The target was Translation initiation factor IF-2 N-terminal domain-containing protein, from Actinomycetes.

Target sequence, possibly a single domain: MYAISTAAEILGVTPSALEAALERGETIATLTEACGLDLDHMTESLVNAEVPDIEALAMIAGFDSDEIAQFGAEVRQYVTSFIHDGEQAANRRFDGPVLAAA

Starting nanobody, numbered sequentially along its chain: QWQLVESGGGLVQAGGSLRLSCTASGFTSSIFAMGWYRQTAGNEREWVAFILFSGNTLYADSVKGRFTISRDNAKNTVYLQMNSLKPEDTAVYYCATFQVLLGLMKSWGQGTPVTVSS

In silico complex, binder last:
């Protein structure tokens, strides 16, 4: 949970406290603004926490440099959606059944 | 629990067609790309086609113009339409995802075998 841990560090809370706030319907965007923090900095920090690892996996998978860059751009779009709209909004593009947690 | 289930493989004559399906089930909060790998006997897995978060598609050069990836959001299913099949397309085809937020996992299904006879 690299992005969650990075966001929690920037907000000055534990990862579990952040996860609880997200479960209550808060977003990383609203929490960042409520703390008076720079939302662009938050966004870039989360993208940087995720992009290098996905690009490395894409490289191992055999994608070329242009394709790897496209994976990075797609991660940025996903992270941006997650920050503003929460997890369910980010998932609508690969719409699968969301099973209730036991 | 997250699962990917492939289907649609089989035996087909060269020049024929098959459509593979992959249905995702379970909780998956971090998928940003979904698609297909294949593996021939004695070789490493190679990617075939992927559909990305935005809807953009990527194809391996060996399958461009012959294979088409698509998704049906209502059915939670990704399809690979394989046309003009060649014996070198013989492989086990695996559905796969790239995930974010959860420590960046690449996940595979069980595989569906495809045999293209000459």
């Amino acid at each position: 949970m690299y992005a969650i841990s990075t966001a929690a560090e920037i907000l000055g809370v534990t990862p579990s406290a952040l996860e609880a706030a997200l479960e209550r319907g808060e977003t990383i965007a609203t929490l960042t603004e409520a703390c008076g923090l720079d939302l662009d900095h938050m966004t870039e920090s989360l993208v940087n926490a995720e992009v290098p690892d996905i690009e490395a996996l894409a490289m191992i998978a055999g994608f070329d440099s242009d394709e790897i860059a496209q994976f990075g751009a797609e991660v940025r779009q996903y992270v941006t959606s997650f920050i503003h709209d929460g997890e369910q909004a980010a998932n609508r593009r690969f719409d699968g059944p969301v099973l209730a947690a036991a | 629990q997250w699962q990917l289930v492939e289907s649609g493989g089989g035996l087909v004559q060269a020049g024929g067609s098959l459509r593979l399906s992959c249905t995702a089930s379970g909780f998956t909060s971090s998928i940003f790309a979904m698609g297909w790998y294949r593996q021939t006997a004695g070789n490493e897995r190679e990617w075939v086609a992927f559909i990305l978060f935005s809807g953009n598609t990527l194809y391996a050069d060996s399958v461009k113009g012959r294979f088409t990836i698509s998704r049906d959001n209502a059915k939670n299913t990704v399809y690979l339409q394989m046309n003009s099949l060649k014996p070198e397309d013989t492989a086990v085809y695996y559905c796969a995802t790239f995930q974010v937020l959860l420590g960046l996992m690449k996940s595979w299904g069980q595989g569906t075998p495809v045999t293209v006879s000459s």

All structures were modeled, so every effect on binding should be read as a prediction rather than a measurement.

## Candidate 1: L101T

The CDR3 mutation L101T sharply reduced predicted binding. Leucine had rested against target Y78 and F82 while its backbone hydrogen-bonded to target E50; threonine gave no reliable model of the complex. A shorter, more polar side chain probably covered these aromatic rings poorly.

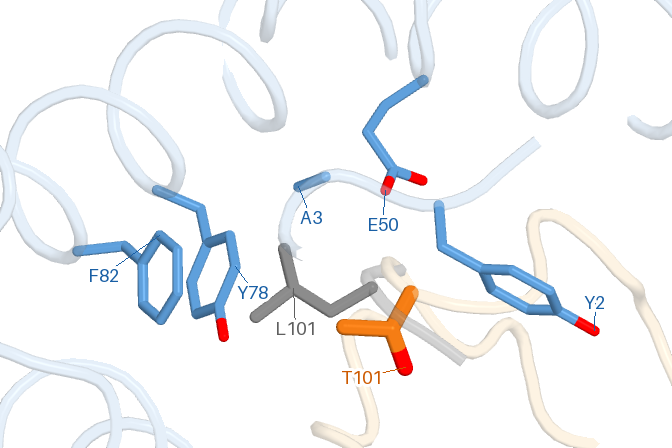
L101T beside target E50, Y78 and F82, with the old side chain gray, the new one orange and target residues blue. Here and below, any dashes link polar atoms that lie close in one sampled model; only those that persist from model to model count as bonds in the text.

## Candidate 2: S29R

S29R, in CDR1, was predicted to be neutral. Serine had no stable partner, whereas arginine formed a salt bridge with target E87. Meanwhile, binder F98 lost contact with target A58. The charge pair may have barely repaid the cost of shedding water, and the starting design remained the incumbent.

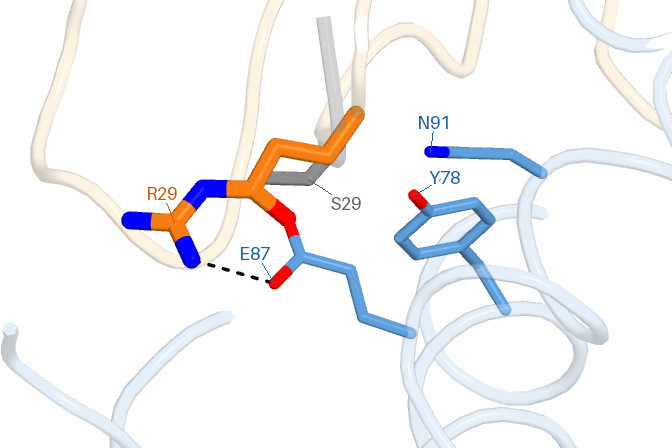
S29R with target Y78, E87 and N91.

## Candidate 3: G26Q

Predicted binding was essentially unchanged by G26Q. This CDR1 glycine had only grazed target P97, and glutamine found no lasting contact, suggesting a peripheral position.

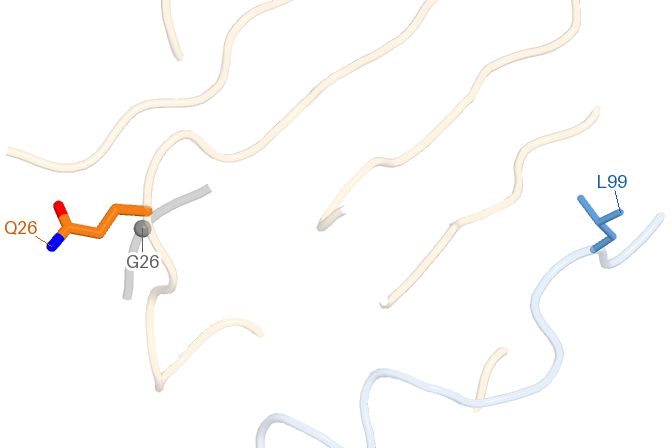
G26Q near target L99.

## Candidate 4: F98L

With F98L in CDR3, the nanobody underperformed in silico. The ring had lain against a hydrophobic patch of target L57, A58, F63 and F71. The leucine variant could not be placed with confidence, perhaps because a smaller side chain underfilled the patch in an otherwise unaltered interface.

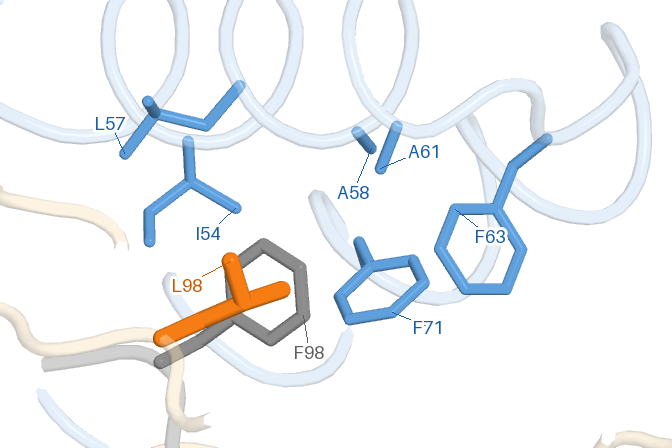
F98L among target L57, A58, F63 and F71.

## Candidate 5: F27N, F32Y and F98G

Combining F27N and F32Y in CDR1 with F98G left predicted binding about the same. Binder position 27 stayed marginal. Binder F32 had touched target I54, F71, E74, V75 and Y78; tyrosine retained V75 and Y78 and hydrogen-bonded to target E50. Glycine gave up the contacts of binder F98.

The nanobody shifted, its framework W47 trading target F63 and E67 for L57 and A61. This rearrangement may have offset the missing ring, but no mutation was isolated and none was kept.

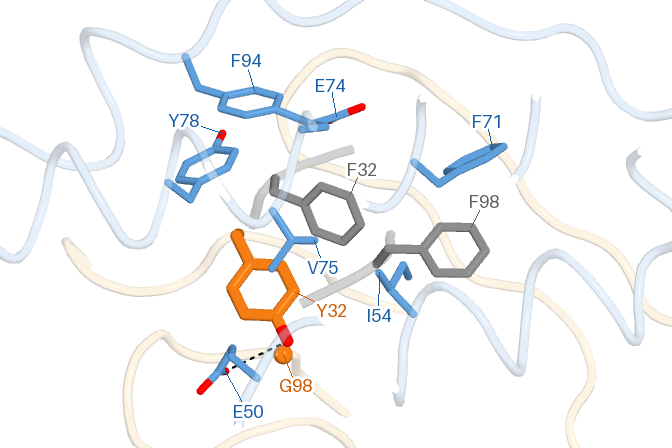
F32Y and F98G with target E50, I54, F71, V75 and Y78.

## Candidate 6: I51A

I51A, in CDR2, was predicted to be deleterious. Isoleucine had merely brushed target F94, yet alanine left the binding mode uncertain. The contacts did not explain this; isoleucine may have supported the nanobody's own fold.

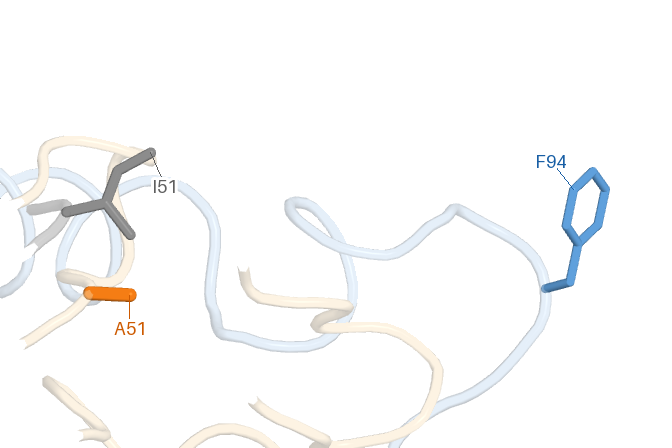
I51A near target F94.

## Candidate 7: F32L, F50Y and N56H

Together, F32L in CDR1 and F50Y and N56H in CDR2 greatly reduced predicted binding. Binder F32 had nestled among target I54, F71, V75 and Y78, binder F50 had met target F63, and binder N56 had skimmed target Q70 and E74. No dependable complex emerged. Disrupted aromatic packing was a plausible cause, though the mutations' effects could not be separated.

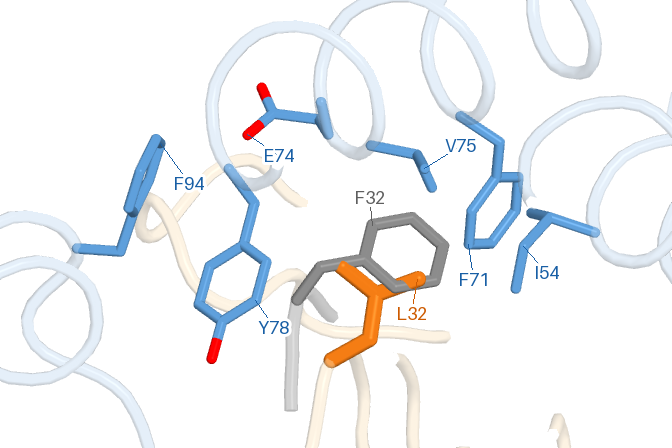
F32L among target I54, F71, E74, V75 and Y78.

## Candidate 8: L101V

The L101V candidate underperformed the incumbent in silico. Leucine's packing against target Y78 and F82 gave way to an ill-defined complex. Valine resembles threonine in shape but is nonpolar, and its milder penalty suggested that both reach and hydrophobicity mattered.

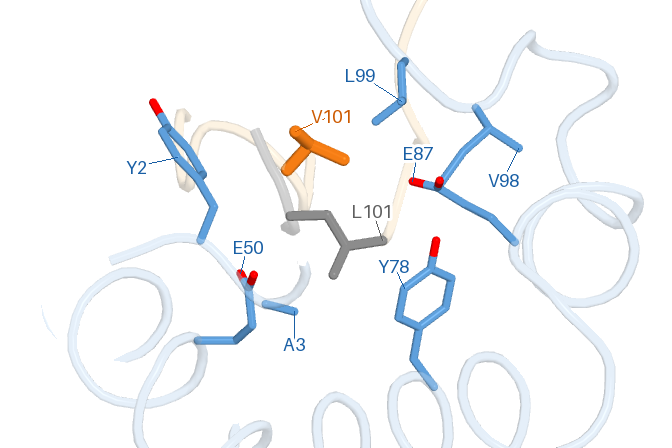
L101V with target Y2, A3, E50 and Y78.

## Candidate 9: F53L

Predicted binding fell with F53L in CDR2. Phenylalanine had contacted target Q77, Y78 and S81, with a backbone hydrogen bond to target E74. Leucine yielded no convincing arrangement, possibly because it lacked the ring's broad, flat face.

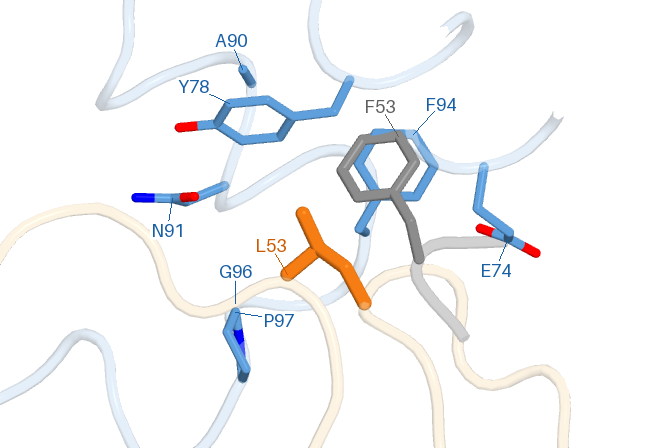
F53L with target E74, Y78, A90 and F94.

## Candidate 10: G26L

G26L had a neutral predicted effect. Glycine's faint contact with target P97 disappeared, and leucine gained no steady partner. Neither a polar nor a hydrophobic side chain had helped here, and the starting design was still the incumbent.

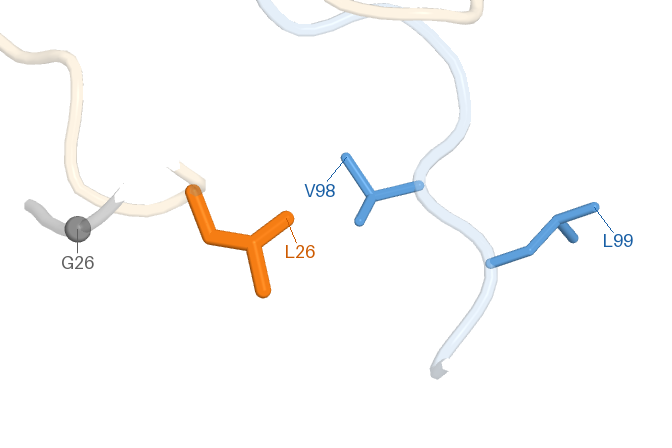
G26L near target V98 and L99.

## Candidate 11: S29Y, L102F and M105T

The candidate carrying S29Y in CDR1 with L102F and M105T in CDR3 outperformed the incumbent in silico and replaced it. None of the original residues had engaged the target consistently. Now binder Y29 leaned on target E87 and binder F102 reached target I4 and E19, while T105 stayed free.

Binder L101 also gained a backbone-to-backbone hydrogen bond with target I4, although binder F98 lost target A58. The broader interface may explain the improvement, but the credit belonged to the set.

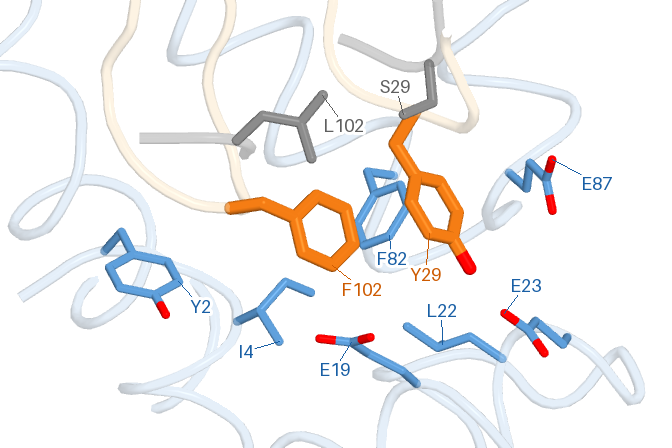
S29Y and L102F with target I4, E19, F82 and E87.

## Candidate 12: F98Y, L101Y and K106I

The CDR3 combination of F98Y, L101Y and K106I was predicted to be strongly deleterious. In the incumbent, F98 met target I54, L57, F63 and F71, L101 met target Y78 and F82, and K106 scarcely reached target A61. The variant had no trustworthy placement. A buried hydroxyl at 98 or crowding at 101 could have contributed, but neither was tested alone.

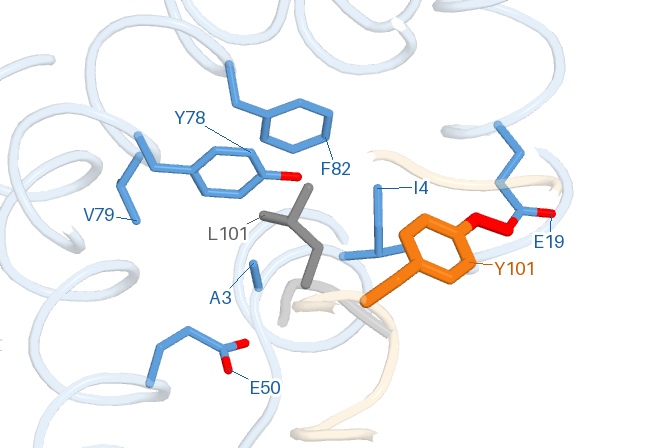
L101Y with target I4, E50, Y78 and F82.

## Candidate 13: T105I

T105I left predicted binding practically unchanged and was not retained. Neither residue made steady contact with the target. The nanobody shifted, and its Y37 hydrogen-bonded to the backbone of target A61, while its F32 lost target V75 and its F98 exchanged target I54 for A61. Such gains and losses apparently balanced.

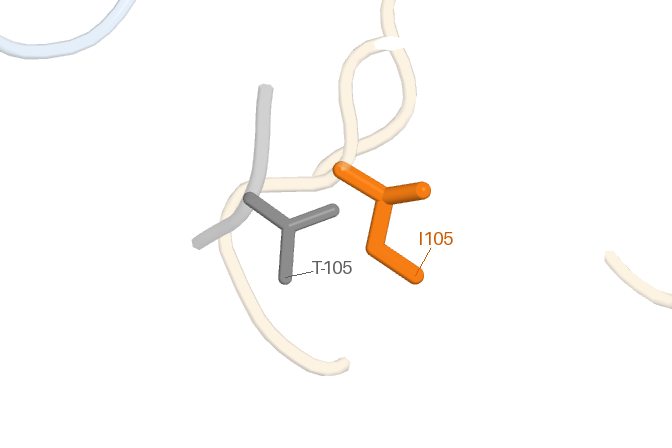
T105I, with no target residue near enough to be drawn.

## Candidate 14: L58D

Introducing L58D into CDR2 severely reduced predicted binding. Leucine had covered target F63, E67 and F71, whereas aspartate produced no well-defined complex. A carboxylate was probably ill suited to lying against aromatic rings and beside another negative charge.

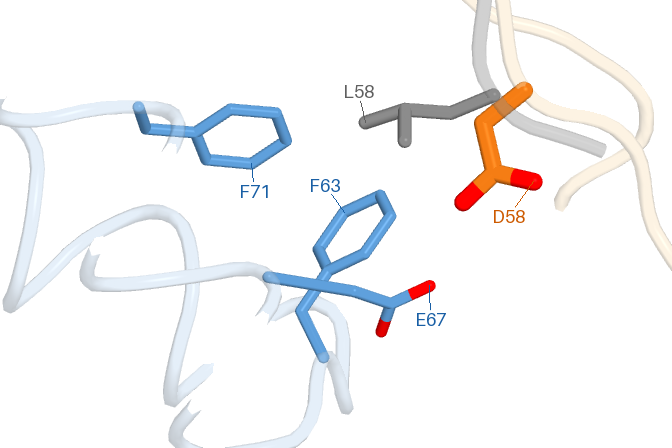
L58D beside target F63, E67 and F71.

## Candidate 15: L52F

L52F, in CDR2, was predicted to be strongly beneficial, and this candidate became the incumbent. Phenylalanine touched the same target residues as leucine: Q70, F71 and E74. Binder L58 gained contact with target Q70, while binder S54 lost its backbone hydrogen bond to target E74. The larger ring probably filled the existing site more closely and offered target F71 an aromatic partner.

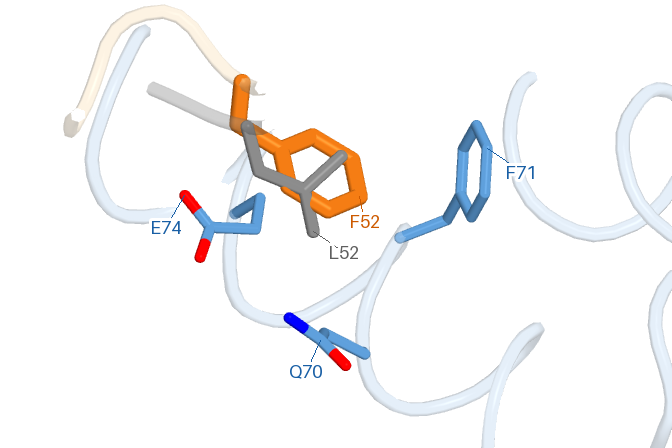
L52F against target Q70, F71 and E74.

## Candidate 16: F52I

With F52I, the design underperformed in silico by a wide margin. Isoleucine kept target E74 but lost Q70 and F71. The nanobody moved, and new hydrogen bonds from its Y29 and S30 to target E19 and Y78, respectively, did not compensate. Since leucine had also trailed phenylalanine, hydrophobicity alone seemed insufficient here.

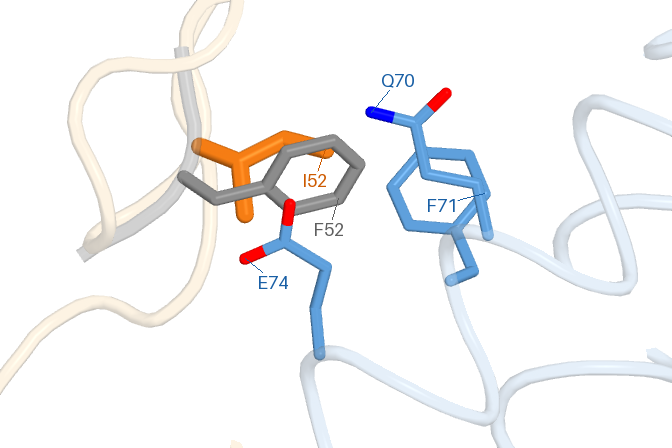
F52I beside target Q70, F71 and E74.

## Candidate 17: S54W

Predicted binding dropped steeply with S54W in CDR2. Serine had hydrogen-bonded to target E74; tryptophan instead lay against target Q77. In the shifted complex, binder Y29 lost a backbone hydrogen bond to target Y78, and binder L104 lost target I54. The position appeared to suit a small polar residue.

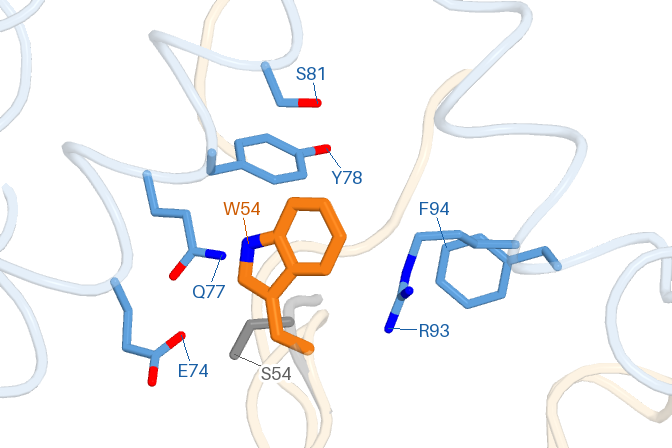
S54W with target E74, Q77 and Y78.

## Candidate 18: F102L

F102L, which restored the starting residue, improved predicted binding and was kept. Leucine preserved the contacts with target I4 and E19. Binder Y29 gained a hydrogen bond to target E19, and the backbone hydrogen bond to target Y78 passed from binder Y29 to S30. The smaller side chain may have let CDR1 settle more favorably. The result also suggested that candidate 11 owed its advantage to S29Y, M105T or both, although the background had since changed.

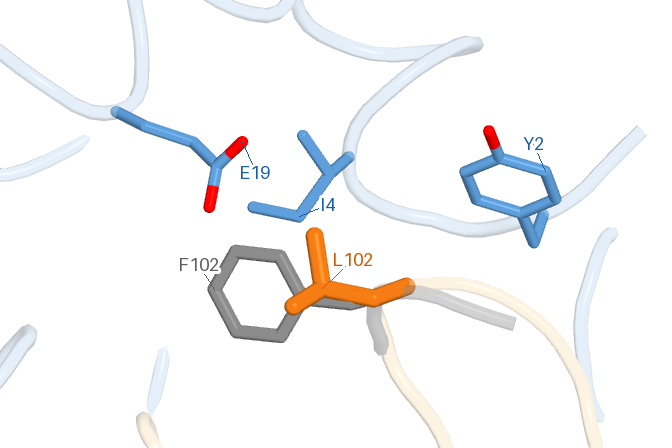
F102L with target Y2, I4 and E19.

## The resulting design

Candidate 18 was the best overall. It differed from the start by S29Y, L52F and M105T, far outperformed it in silico, and had a confidently modeled interface.

Final sequence: QWQLVESGGGLVQAGGSLRLSCTASGFTYSIFAMGWYRQTAGNEREWVAFIFFSGNTLYADSVKGRFTISRDNAKNTVYLQMNSLKPEDTAVYYCATFQVLLGLTKSWGQGTPVTVSS

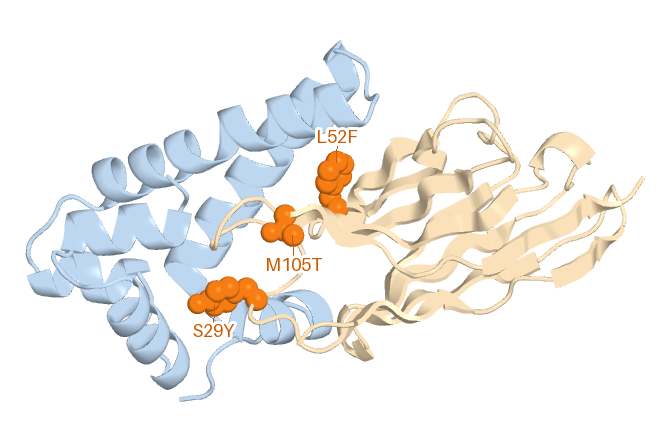
The final complex, with the target pale blue, the binder pale orange and side chains that differ from the start as orange spheres.

## What the predictions favored

The predictions favored closely fitted hydrophobic side chains along the target's helices. Around target F71, the binder presented aromatic rings at 32, 52 and 98 and leucine at 58, with W47 and F50 covering target F63. Around target Y78, phenylalanine at binder 53 and leucine at 101 were preferred to smaller replacements. A small hydrogen-bonding residue at 54 suited target E74, while binder Y29 and L102 extended the best design's interface toward target E87, E19 and I4.

The models disfavored negative charge at binder 58, great bulk at 54, aliphatic residues at 52 and 53, short branched residues at 101 and truncation at 51. Losing the ring at 98 was tolerated only alongside other mutations and a shifted binding mode. Single mutations at 26 and 105, which had no steady target partners, offered little predicted return.